Design review of a minibinder against ecotin

The binder covered a surface of ecotin where several strands met a pair of loop segments. A leucine and nearby prolines offered nonpolar contact, exposed backbone offered hydrogen bonds, and charged side chains, mostly basic, lay around them. The ecotin came from a BD1-7 clade bacterium, and the binder was a helical minibinder of 63 residues. All structures were predictions, and every effect on binding was computed from them rather than measured.

Target sequence: MTKHIKKQLHTFGFMALLLAGTQALADKDDIHMFPEADKNQDRFVIRVPEQEDESLFKLEIVASRLQKADCNLRALRGELDQESVKGWGYSYYELEDVKPGPSTMMACPQPAKKRYVPIVGKEFTLRYNSRLPYVIYVPKGIDVKFRIWRTTLDAESASKI

Starting binder sequence: NEEEFQRLLEMARQFFDDERDYEEFKELARRKVEEYERNGGAGMDLHEMFRFVLFDFLRRKRQ

Here is the predicted structure of the unmutated complex.
Amino acid sequence: MTKHIKKQLHTFGFMALLLAGTQALADKDDIHMFPEADKNQDRFVIRVPEQEDESLFKLEIVASRLQKADCNLRALRGELDQESVKGWGYSYYELEDVKPGPSTMMACPQPAKKRYVPIVGKEFTLRYNSRLPYVIYVPKGIDVKFRIWRTTLDAESASKI
Amino acid sequence: NEEEFQRLLEMARQFFDDERDYEEFKELARRKVEEYERNGGAGMDLHEMFRFVLFDFLRRKRQ
């Protein structure tokens, strides 16, 4: 085994590190046409796997805010607005109008602690598209996760009665 | 634990007018708890899992 074989083994390991670093670099380089987040916002990027028939899939955005909350079951309300990059037509999304939402009303004997409080609203389910990134702006303190939905291929008949 | 789960179910009752919807939610929540426990419960406590399951269910029912 020569030095060249050891170099190829290090190159293989370096390629594995590059794949992890490539995603981070691609996020920055691939999205330069999108506006930078304001000082009061964070910007998230989601990329989804290519599918043979993407019309069978949807992407759901799952947002939550880390905040001090008691034992009551509560959510916030918010609006996920779709915007376009000026001059280009690329879409991006802004989470806006985050405000108190539904809550139970119980006396809580334990002190409040930091909890992820879900944000609910309309338009959190998006068309599936693997060709473009989803670029999502949220107020600071909000976490963004996602869920992929898939439907069956065939519609089934409803009963006429 | 089971005691905490039952407390959360009773608390969630406040969001349901329709008994069938509440029964449907309870079945879903039970399945989610069982999946969570089978997977070792890593990364999320019961209250957090329950909170997300509840409001996810309510959002879908009210669309």
């Amino acid at each position: 085994m020569t030095k060249h074989i050891k170099k190829q083994l290090h190159t293989f390991g370096f390629m594995a590190l590059l794949l992890a670093g490539t995603q981070a670099l691609a996020d920055k380089d691939d999205i330069h046409m999108f506006p930078e987040a304001d000082k009061n916002q964070d910007r998230f990027v989601i990329r989804v796997p290519e599918q043979e028939d993407e019309s069978l899939f949807k992407l759901e955005i799952v947002a939550s805010r880390l905040q001090k909350a008691d034992c009551n079951l509560r959510a916030l309300r918010g609006e996920l607005d779709q915007e376009s990059v000026k001059g280009w037509g690329y879409s991006y999304y802004e989470l806006e109008d985050v405000k108190p939402g539904p809550s139970t009303m119980m006396a809580c004997p334990q002190p409040a602690k930091k909890r992820y409080v879900p944000i609910v609203g309309k338009e959190f389910t998006l068309r599936y598209n693997s060709r473009l990134p989803y670029v999502i702006y949220v107020p600071k303190g909000i976490d963004v996760k996602f869920r992929i939905w898939r439907t069956t291929l065939d519609a089934e008949s409803a009963s006429k009665i | 634990n089971e005691e905490e789960f039952q407390r959360l179910l009773e608390m969630a009752r406040q969001f349901f007018d329709d008994e069938r919807d509440y029964e449907e939610f309870k079945e879903l929540a039970r399945r989610k708890v069982e999946e969570y426990e089978r997977n070792g419960g890593a990364g999320m406590d019961l209250h957090e899992m329950f909170r997300f399951v509840l409001f996810d269910f309510l959002r879908r029912k009210r669309q």

In the starting model, Met11, Gln14 and Phe15 of the binder's helix 1 lay along the target stretch from Pro102 to Met106. Helix 3 covered target Leu73 and Pro118, and its far end formed salt bridges with target Glu60 and Arg147. Each trial was built on and compared with the current lead, the best design up to that point, which at first was the starting design.

1. With D45E+H47D+R51H in place, the binder was predicted to fall far short of the current lead. On helix 3, His47 had hydrogen-bonded to target Arg115 and the Cys71 backbone, and Arg51 to the backbone of target Tyr116. Loop residue Asp45 had only grazed target Lys113. The variant had no reliable pose. Shorter side chains at 47 and 51 may have failed to reach their partners, but the effects could not be separated.

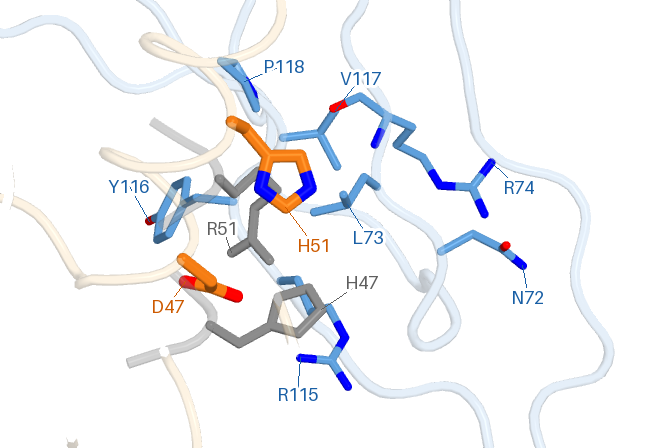
R51H and H47D near target Leu73, Arg115 and Tyr116, with old side chains in gray, new ones in orange and target residues in blue. Here and below, any dashes link polar atoms that lie close in one sampled model; the text follows the consensus of the predictions, so the two can differ.

2. For E48K+F55W+D56S, binding was expected to drop sharply relative to the current lead. Along helix 3, Glu48 had rested on target Tyr116, Phe55 had nestled among target Leu73, Arg74, Ala75, Pro102 and Pro118, and Asp56 had paired with target Arg147. The variant could not be placed with confidence. A reversed charge near a basic surface, a larger ring and a missing salt bridge were all plausible causes.

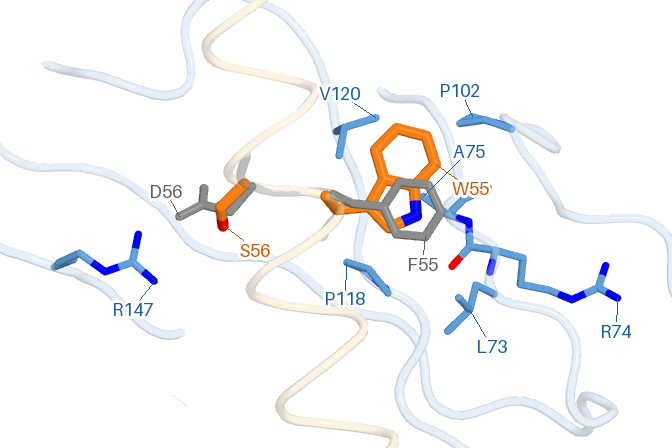
F55W and D56S laid onto the earlier design's pose, with target Leu73, Pro102, Pro118 and Arg147.

3. Carrying M11L, the binder was predicted to attach much less firmly. Met11 on helix 1 had lain against the target's loops at Asn72, Leu73, Thr104 and Met106, and with leucine no convincing complex emerged. Leucine is similarly nonpolar but branched and less flexible. The contacts did not explain so large a loss from so mild a change.

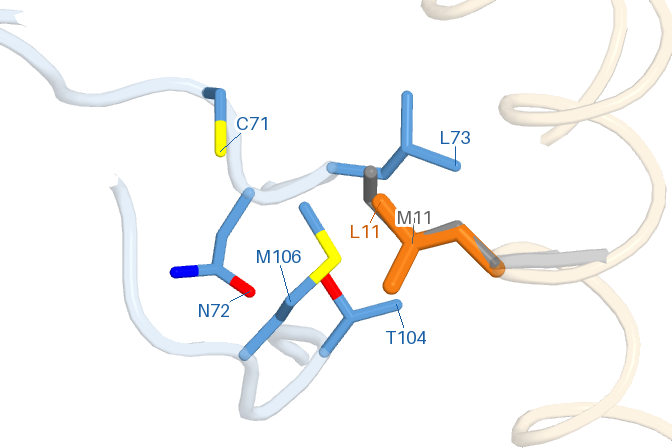
M11L among target Asn72, Leu73, Thr104 and Met106.

4. F55Y+R60G seemed, in the prediction, to hurt binding badly. Tyrosine added a hydroxyl to the helix 3 ring seated by target Ala75, Pro102 and Pro118. Glycine removed binder Arg60's salt bridge to target Glu60 and its contact with target Trp149. The pose became uncertain. Burying a hydroxyl can be costly and glycine tends to loosen helices, so either mutation could have been responsible.

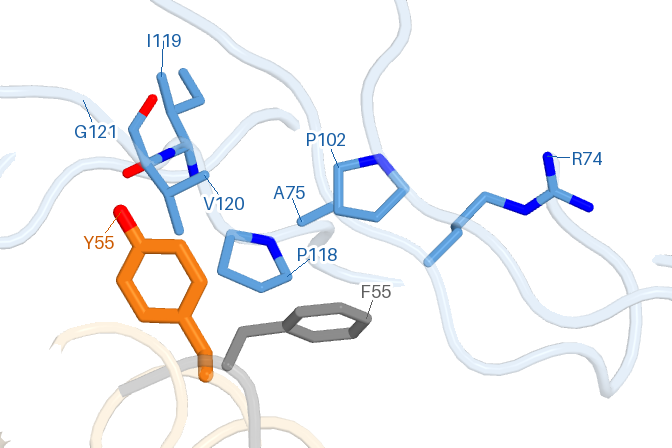
F55Y superimposed on the earlier design's pose, with target Ala75, Pro102, Pro118 and Val120.

5. With R51F+F52G in place, the modelled binder greatly underperformed the current lead. In the middle of helix 3, Arg51 had bonded to the backbone of target Tyr116, while Phe52 had covered target Val62, Ser64, Tyr116 and Pro118. No dependable binding position was found. The pair removed a hydrogen-bond donor and a broad packing surface together, and either loss may have mattered.

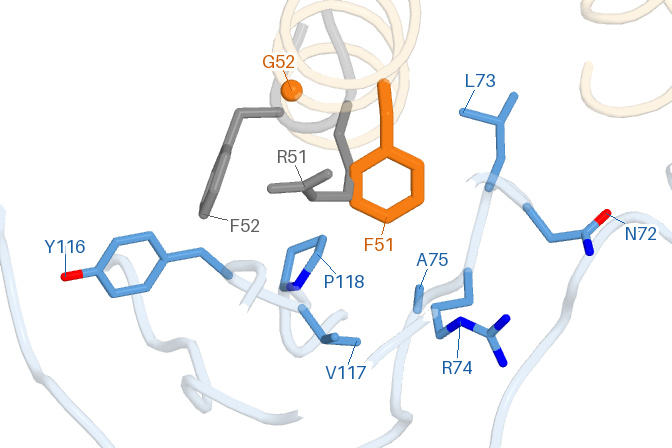
R51F and F52G beside target Leu73, Tyr116 and Pro118.

6. Once F50N was introduced, binding was expected to decrease steeply. Phe50 on helix 3 had leaned on target Leu73, and the asparagine variant lacked a credible pose. A small polar amide is a poor partner for leucine, so this single mutation suggested that nonpolar bulk mattered here, whether to cover the target or to support the binder's own fold.

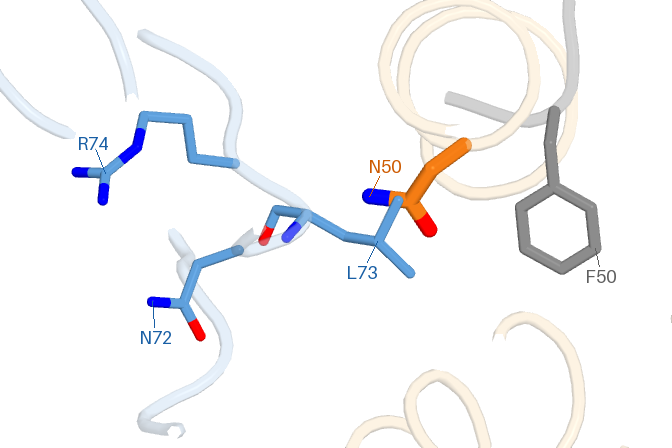
F50N laid onto the earlier design's pose, with target Asn72, Leu73 and Arg74.

7. Carrying A12V+F15S, the binder was expected to hold the target far more weakly. On helix 1, Ala12 had just brushed target Leu73, and Phe15 had lain across target Pro102, Ser103 and Thor104. The variant's placement was unreliable. Serine probably offered too little surface to replace the ring, although valine, which suits helices less well than alanine, may also have contributed.

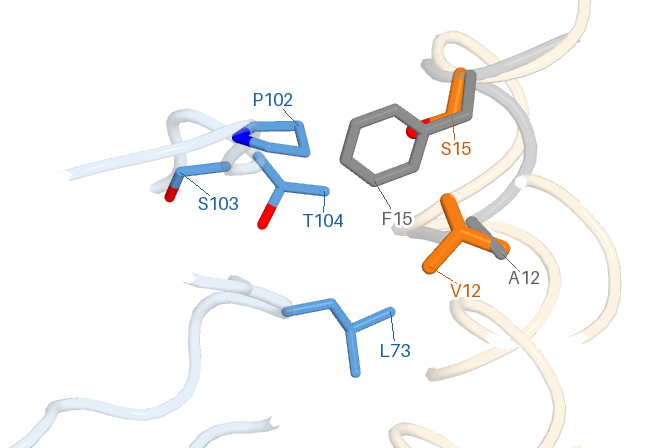
F15S and A12V overlaid on the earlier design's pose, with target Leu73, Pro102, Ser103 and Thor104.

8. F15M appeared to help predicted binding, and the variant became the current lead. Met15 on helix 1 touched target Pro102, Ser103 and Thor104, just as phenylalanine had, while binder Phe52 lost its contact with target Val62. A flexible nonpolar chain may have followed this stretch of the target better than a rigid ring, but the contacts alone did not account for the gain.

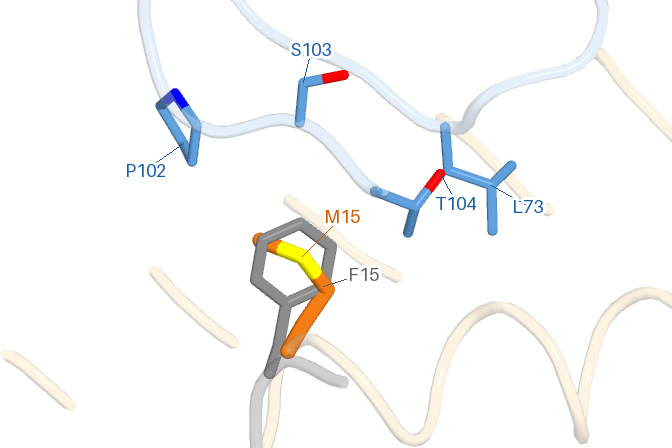
F15M beside target Leu73, Pro102, Ser103 and Thor104.

9. With F50H+F55P+R59V in place, the binder was computed to perform far below the current lead. Phe50 and Phe55 had both contacted target Leu73, and Arg59 had formed a salt bridge with target Glu60. No trustworthy pose remained. Proline lacks the backbone hydrogen that a helix needs and may have distorted helix 3, which carried all three mutations, but its effect was not isolated.

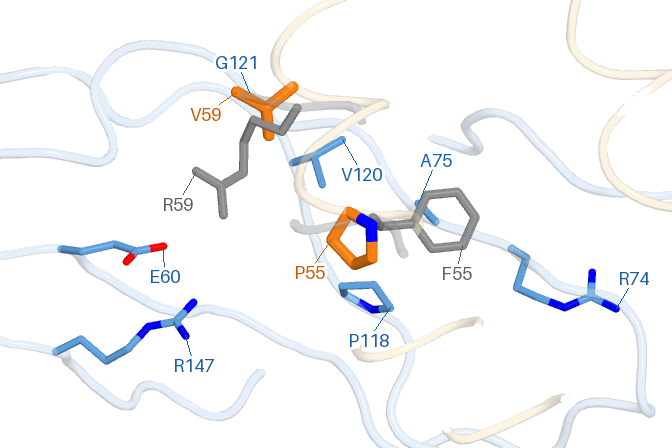
F55P and R59V near target Glu60, Ala75, Pro118 and Arg147.

10. For M11I+M15F, binding was expected to fall far below that of the current lead. On helix 1, Met11 had touched target Cys71, Asn72, Leu73, Thr104 and Met106, and Met15 had covered target Pro102 to Thor104. The variant could not be positioned reliably. Because M15F only restored the starting residue, the loss of the pose pointed to isoleucine, whose branch next to the backbone may have fitted poorly.

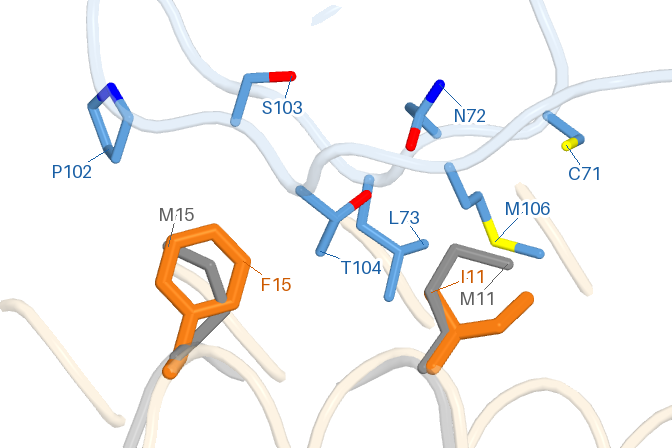
M11I and M15F with target Leu73, Pro102, Thor104 and Met106.

11. Carrying L54W, the binder was modelled as attaching much less firmly. Leu54 on helix 3 had met target Leu73 in a simple aliphatic contact, and tryptophan left the complex poorly defined. With binder Met11, Phe50 and Phe55 gathered around the same leucine, there was probably too little room for an indole ring.

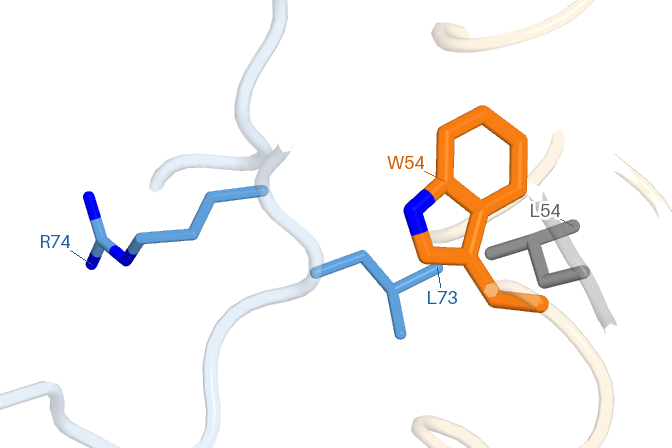
L54W next to target Leu73 and Arg74.

12. R51L seemed to do great harm to predicted binding. Arg51 on helix 3 had contacted target Leu73, Arg115 and Pro118 and hydrogen-bonded to the Tyr116 backbone. Leucine sat against target Leu73, Arg74 and Pro118 without that bond, and binder His47 also lost its bond to the backbone of target Cys71. Those losses apparently outweighed any relief from removing a positive charge beside target Arg115.

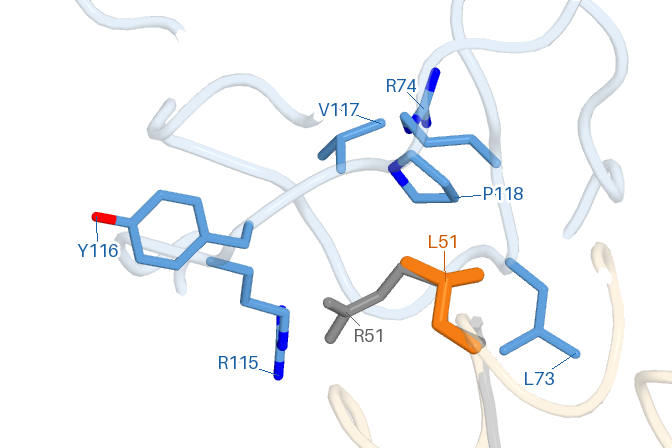
R51L among target Leu73, Arg74, Arg115, Tyr116 and Pro118.

13. With M11Q+F55V+R60A in place, the binder was predicted to trail the current lead by a wide margin. Glutamine put a polar group where Met11 had met the target's loops. On helix 3, valine shrank the side chain spanning target Leu73, Pro102 and Pro118, and alanine removed the one resting on target Trp149. The prediction gave no firm pose, and no single mutation could be blamed.

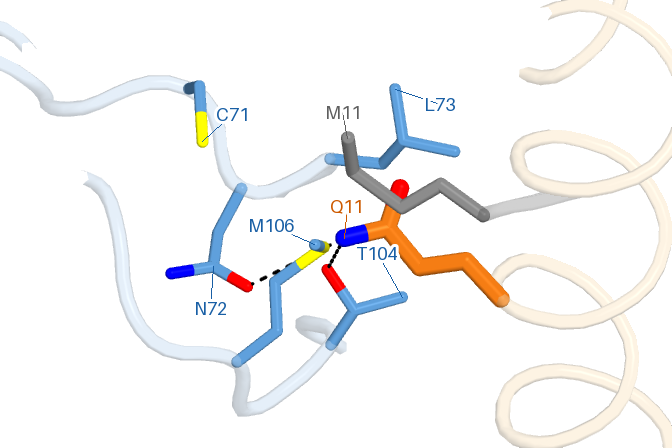
M11Q with target Cys71, Leu73, Thr104 and Met106.

14. Once A12L+H47F was introduced, binding was expected to decrease greatly. Ala12 on helix 1 had scarcely reached target Leu73, whereas His47 on helix 3 had hydrogen-bonded to target Arg115 and the Cys71 backbone. The variant's position on the target was uncertain. Phenylalanine kept a ring but lacked the nitrogens for those bonds, and the bulkier leucine may have added crowding.

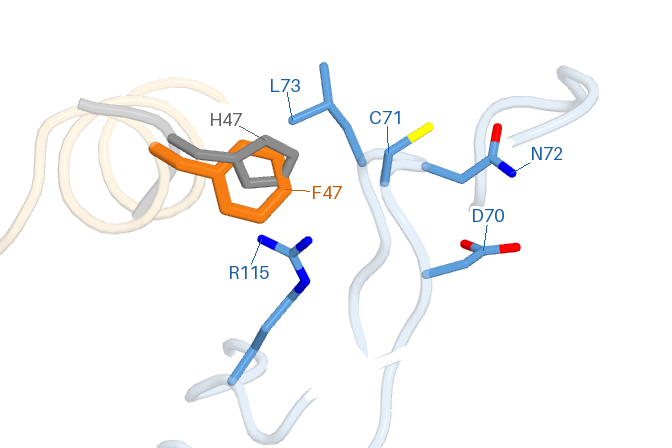
H47F laid onto the earlier design's pose, with target Cys71, Leu73 and Arg115.

15. Carrying M11P, the binder was predicted to grip the target far less firmly. Met11 had reached both target loops, around Leu73 and Thor104, and the proline variant had no convincing placement. Proline probably offered too little reach and disturbed helix 1 as well.

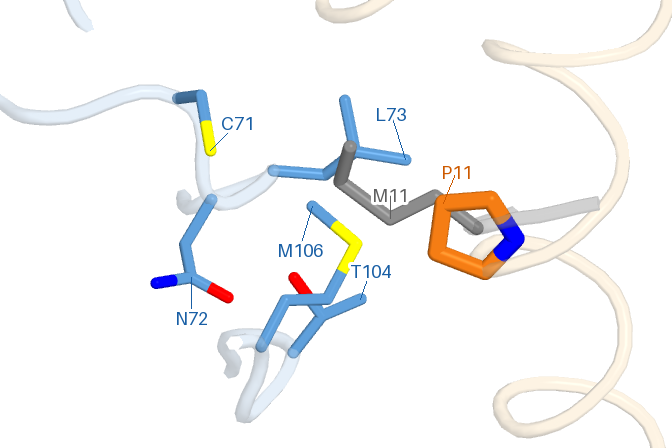
M11P near target Asn72, Leu73, Thor104 and Met106.

16. Q14F+L54A+R59F appeared to hurt modelled binding. On helix 1, Phe14 touched target Met106, replacing Gln14's contact with target Thr104 and its bond to the Met105 backbone. On helix 3, Ala54 no longer reached target Leu73, and Phe59 traded the salt bridge with target Glu60 for contact with Pro102 and Val120. Binder Met15 exchanged target Pro102 for Leu73, and binder Asp45 gained a salt bridge to target Lys113. The new contacts seemingly did not repay those lost.

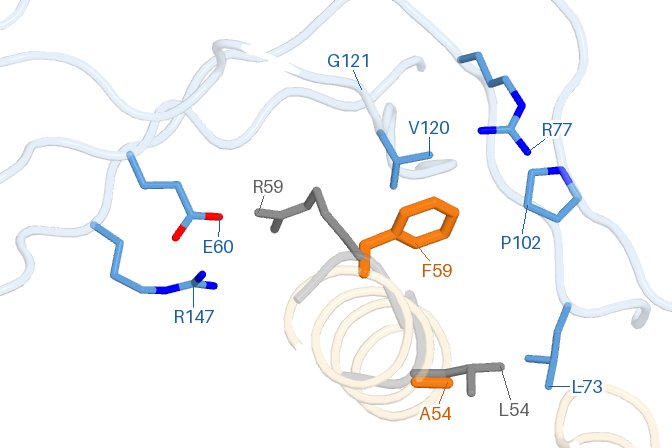
R59F and L54A with target Glu60, Leu73, Pro102 and Val120.

17. With M11L+R51N+R59H in place, the binder was predicted to outperform the current lead, and replaced it. Leu11 kept target Leu73, Thor104 and Met106 but let go of Cys71 and Asn72. Asn51 stayed against target Leu73 and hydrogen-bonded to the backbone of target Arg74 instead of Tyr116. His59 gave up the salt bridge to target Glu60 and only skimmed Val120 and Gly121. Binder Asp45 gained salt bridges to target Lys113 and Arg115, and binder His47 gained contact with target Leu73. Shedding positive charge near target Arg115 and Arg147 while keeping a backbone bond may have helped, though no mutation could be credited alone. M11L had fared very badly in trial 3, so its effect apparently depended on the surrounding sequence.

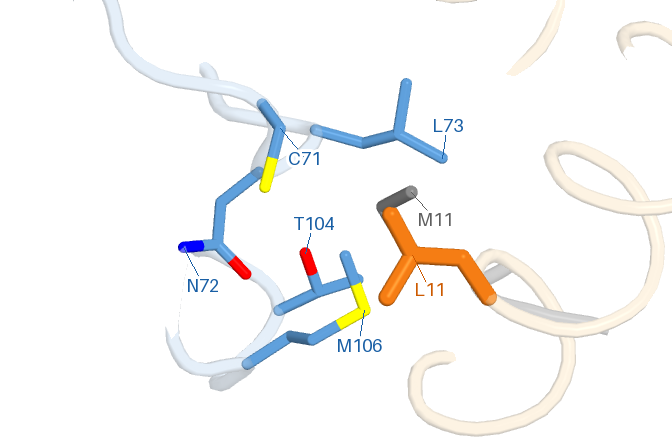
M11L beside target Cys71, Asn72, Leu73, Thor104 and Met106.

18. For E48D+N51I, binding was expected to decrease relative to the current lead. On helix 3, Glu48 had lain against target Arg115 and Tyr116 and bonded to the latter's backbone, whereas the shorter Asp48 made only a salt bridge to Arg115. Ile51 touched target Leu73 and Pro118 but could not bond to the Arg74 backbone, and binder His47 slipped off target Leu73. As in trial 12, lost bonds to the target backbone were a plausible cause.

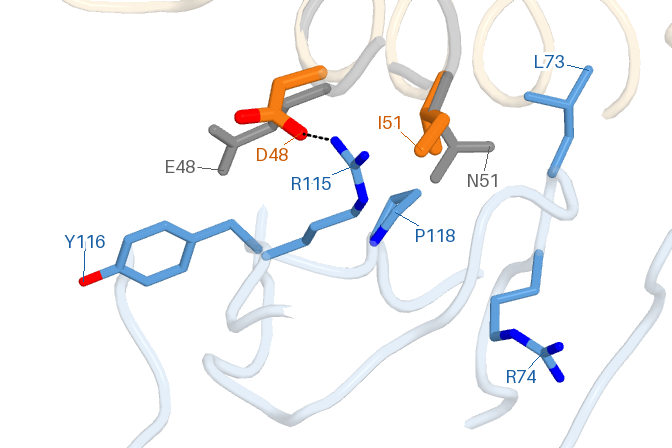
N51I and E48D near target Leu73, Arg74, Arg115 and Tyr116.

19. Carrying V33F+D45P, the binder was predicted to attach more firmly, and both mutations were kept. Position 33 on helix 2 made no lasting target contact before or after, and Pro45 in the loop gave up Asp45's salt bridges to target Lys113 and Arg115. The contacts did not explain the gain. Phenylalanine may have filled out the binder's core, or proline may have stiffened the loop leading into helix 3.

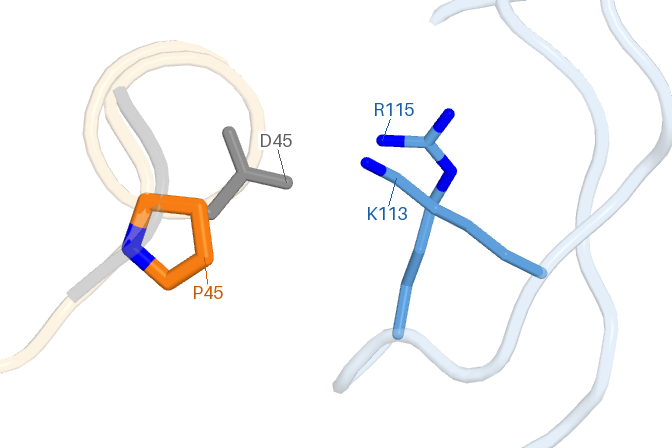
D45P near target Lys113 and Arg115.

The best design overall came from trial 19. It carried M11L+F15M+V33F+D45P+R51N+R59H, had a confidently modelled interface, and was predicted to bind far better than the starting design.

Final binder sequence: NEEEFQRLLELARQMFDDERDYEEFKELARRKFEEYERNGGAGMPLHEMFNFVLFDFLHRKRQ

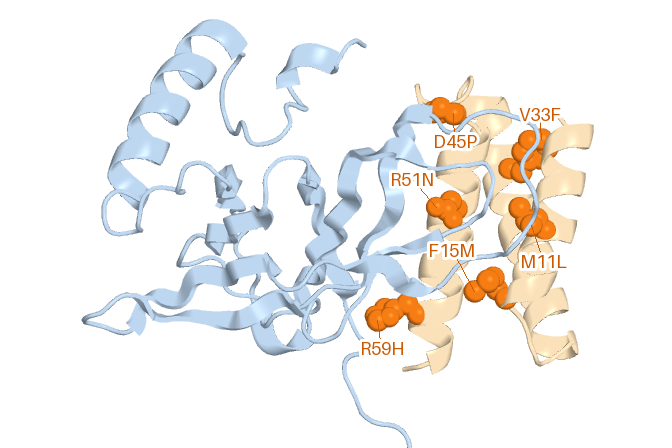
The whole final complex, with the target in pale blue, the binder in pale orange and the side chains that differ from the start as orange spheres.

The predictions favored a close-fitting nonpolar cluster around target Leu73, built from binder Leu11, Phe50, Leu54 and Phe55, with binder Phe52 and Phe55 covering target Pro118. Methionine was preferred to phenylalanine at binder position 15, against target Pro102 to Thor104. Position 11 accepted methionine, and leucine only alongside other changes. Around this cluster, the favored designs used polar side chains to reach the target's backbone: binder Gln14 to target Met105, His47 to Cys71, Glu48 to Tyr116 and Asn51 to Arg74.

Salt bridges from binder positions 45 and 59 appeared dispensable, while those from binder Asp56 to target Arg147 and binder Arg60 to target Glu60 were present in the final design but never tested alone. The predictions argued against a small polar residue at binder position 50, a bulky ring at 54, a purely nonpolar side chain at 51 and proline within the contacting helices. Every variant that replaced binder His47 or Phe55 also fared far worse, though always with other mutations present, so the predictions favored keeping both.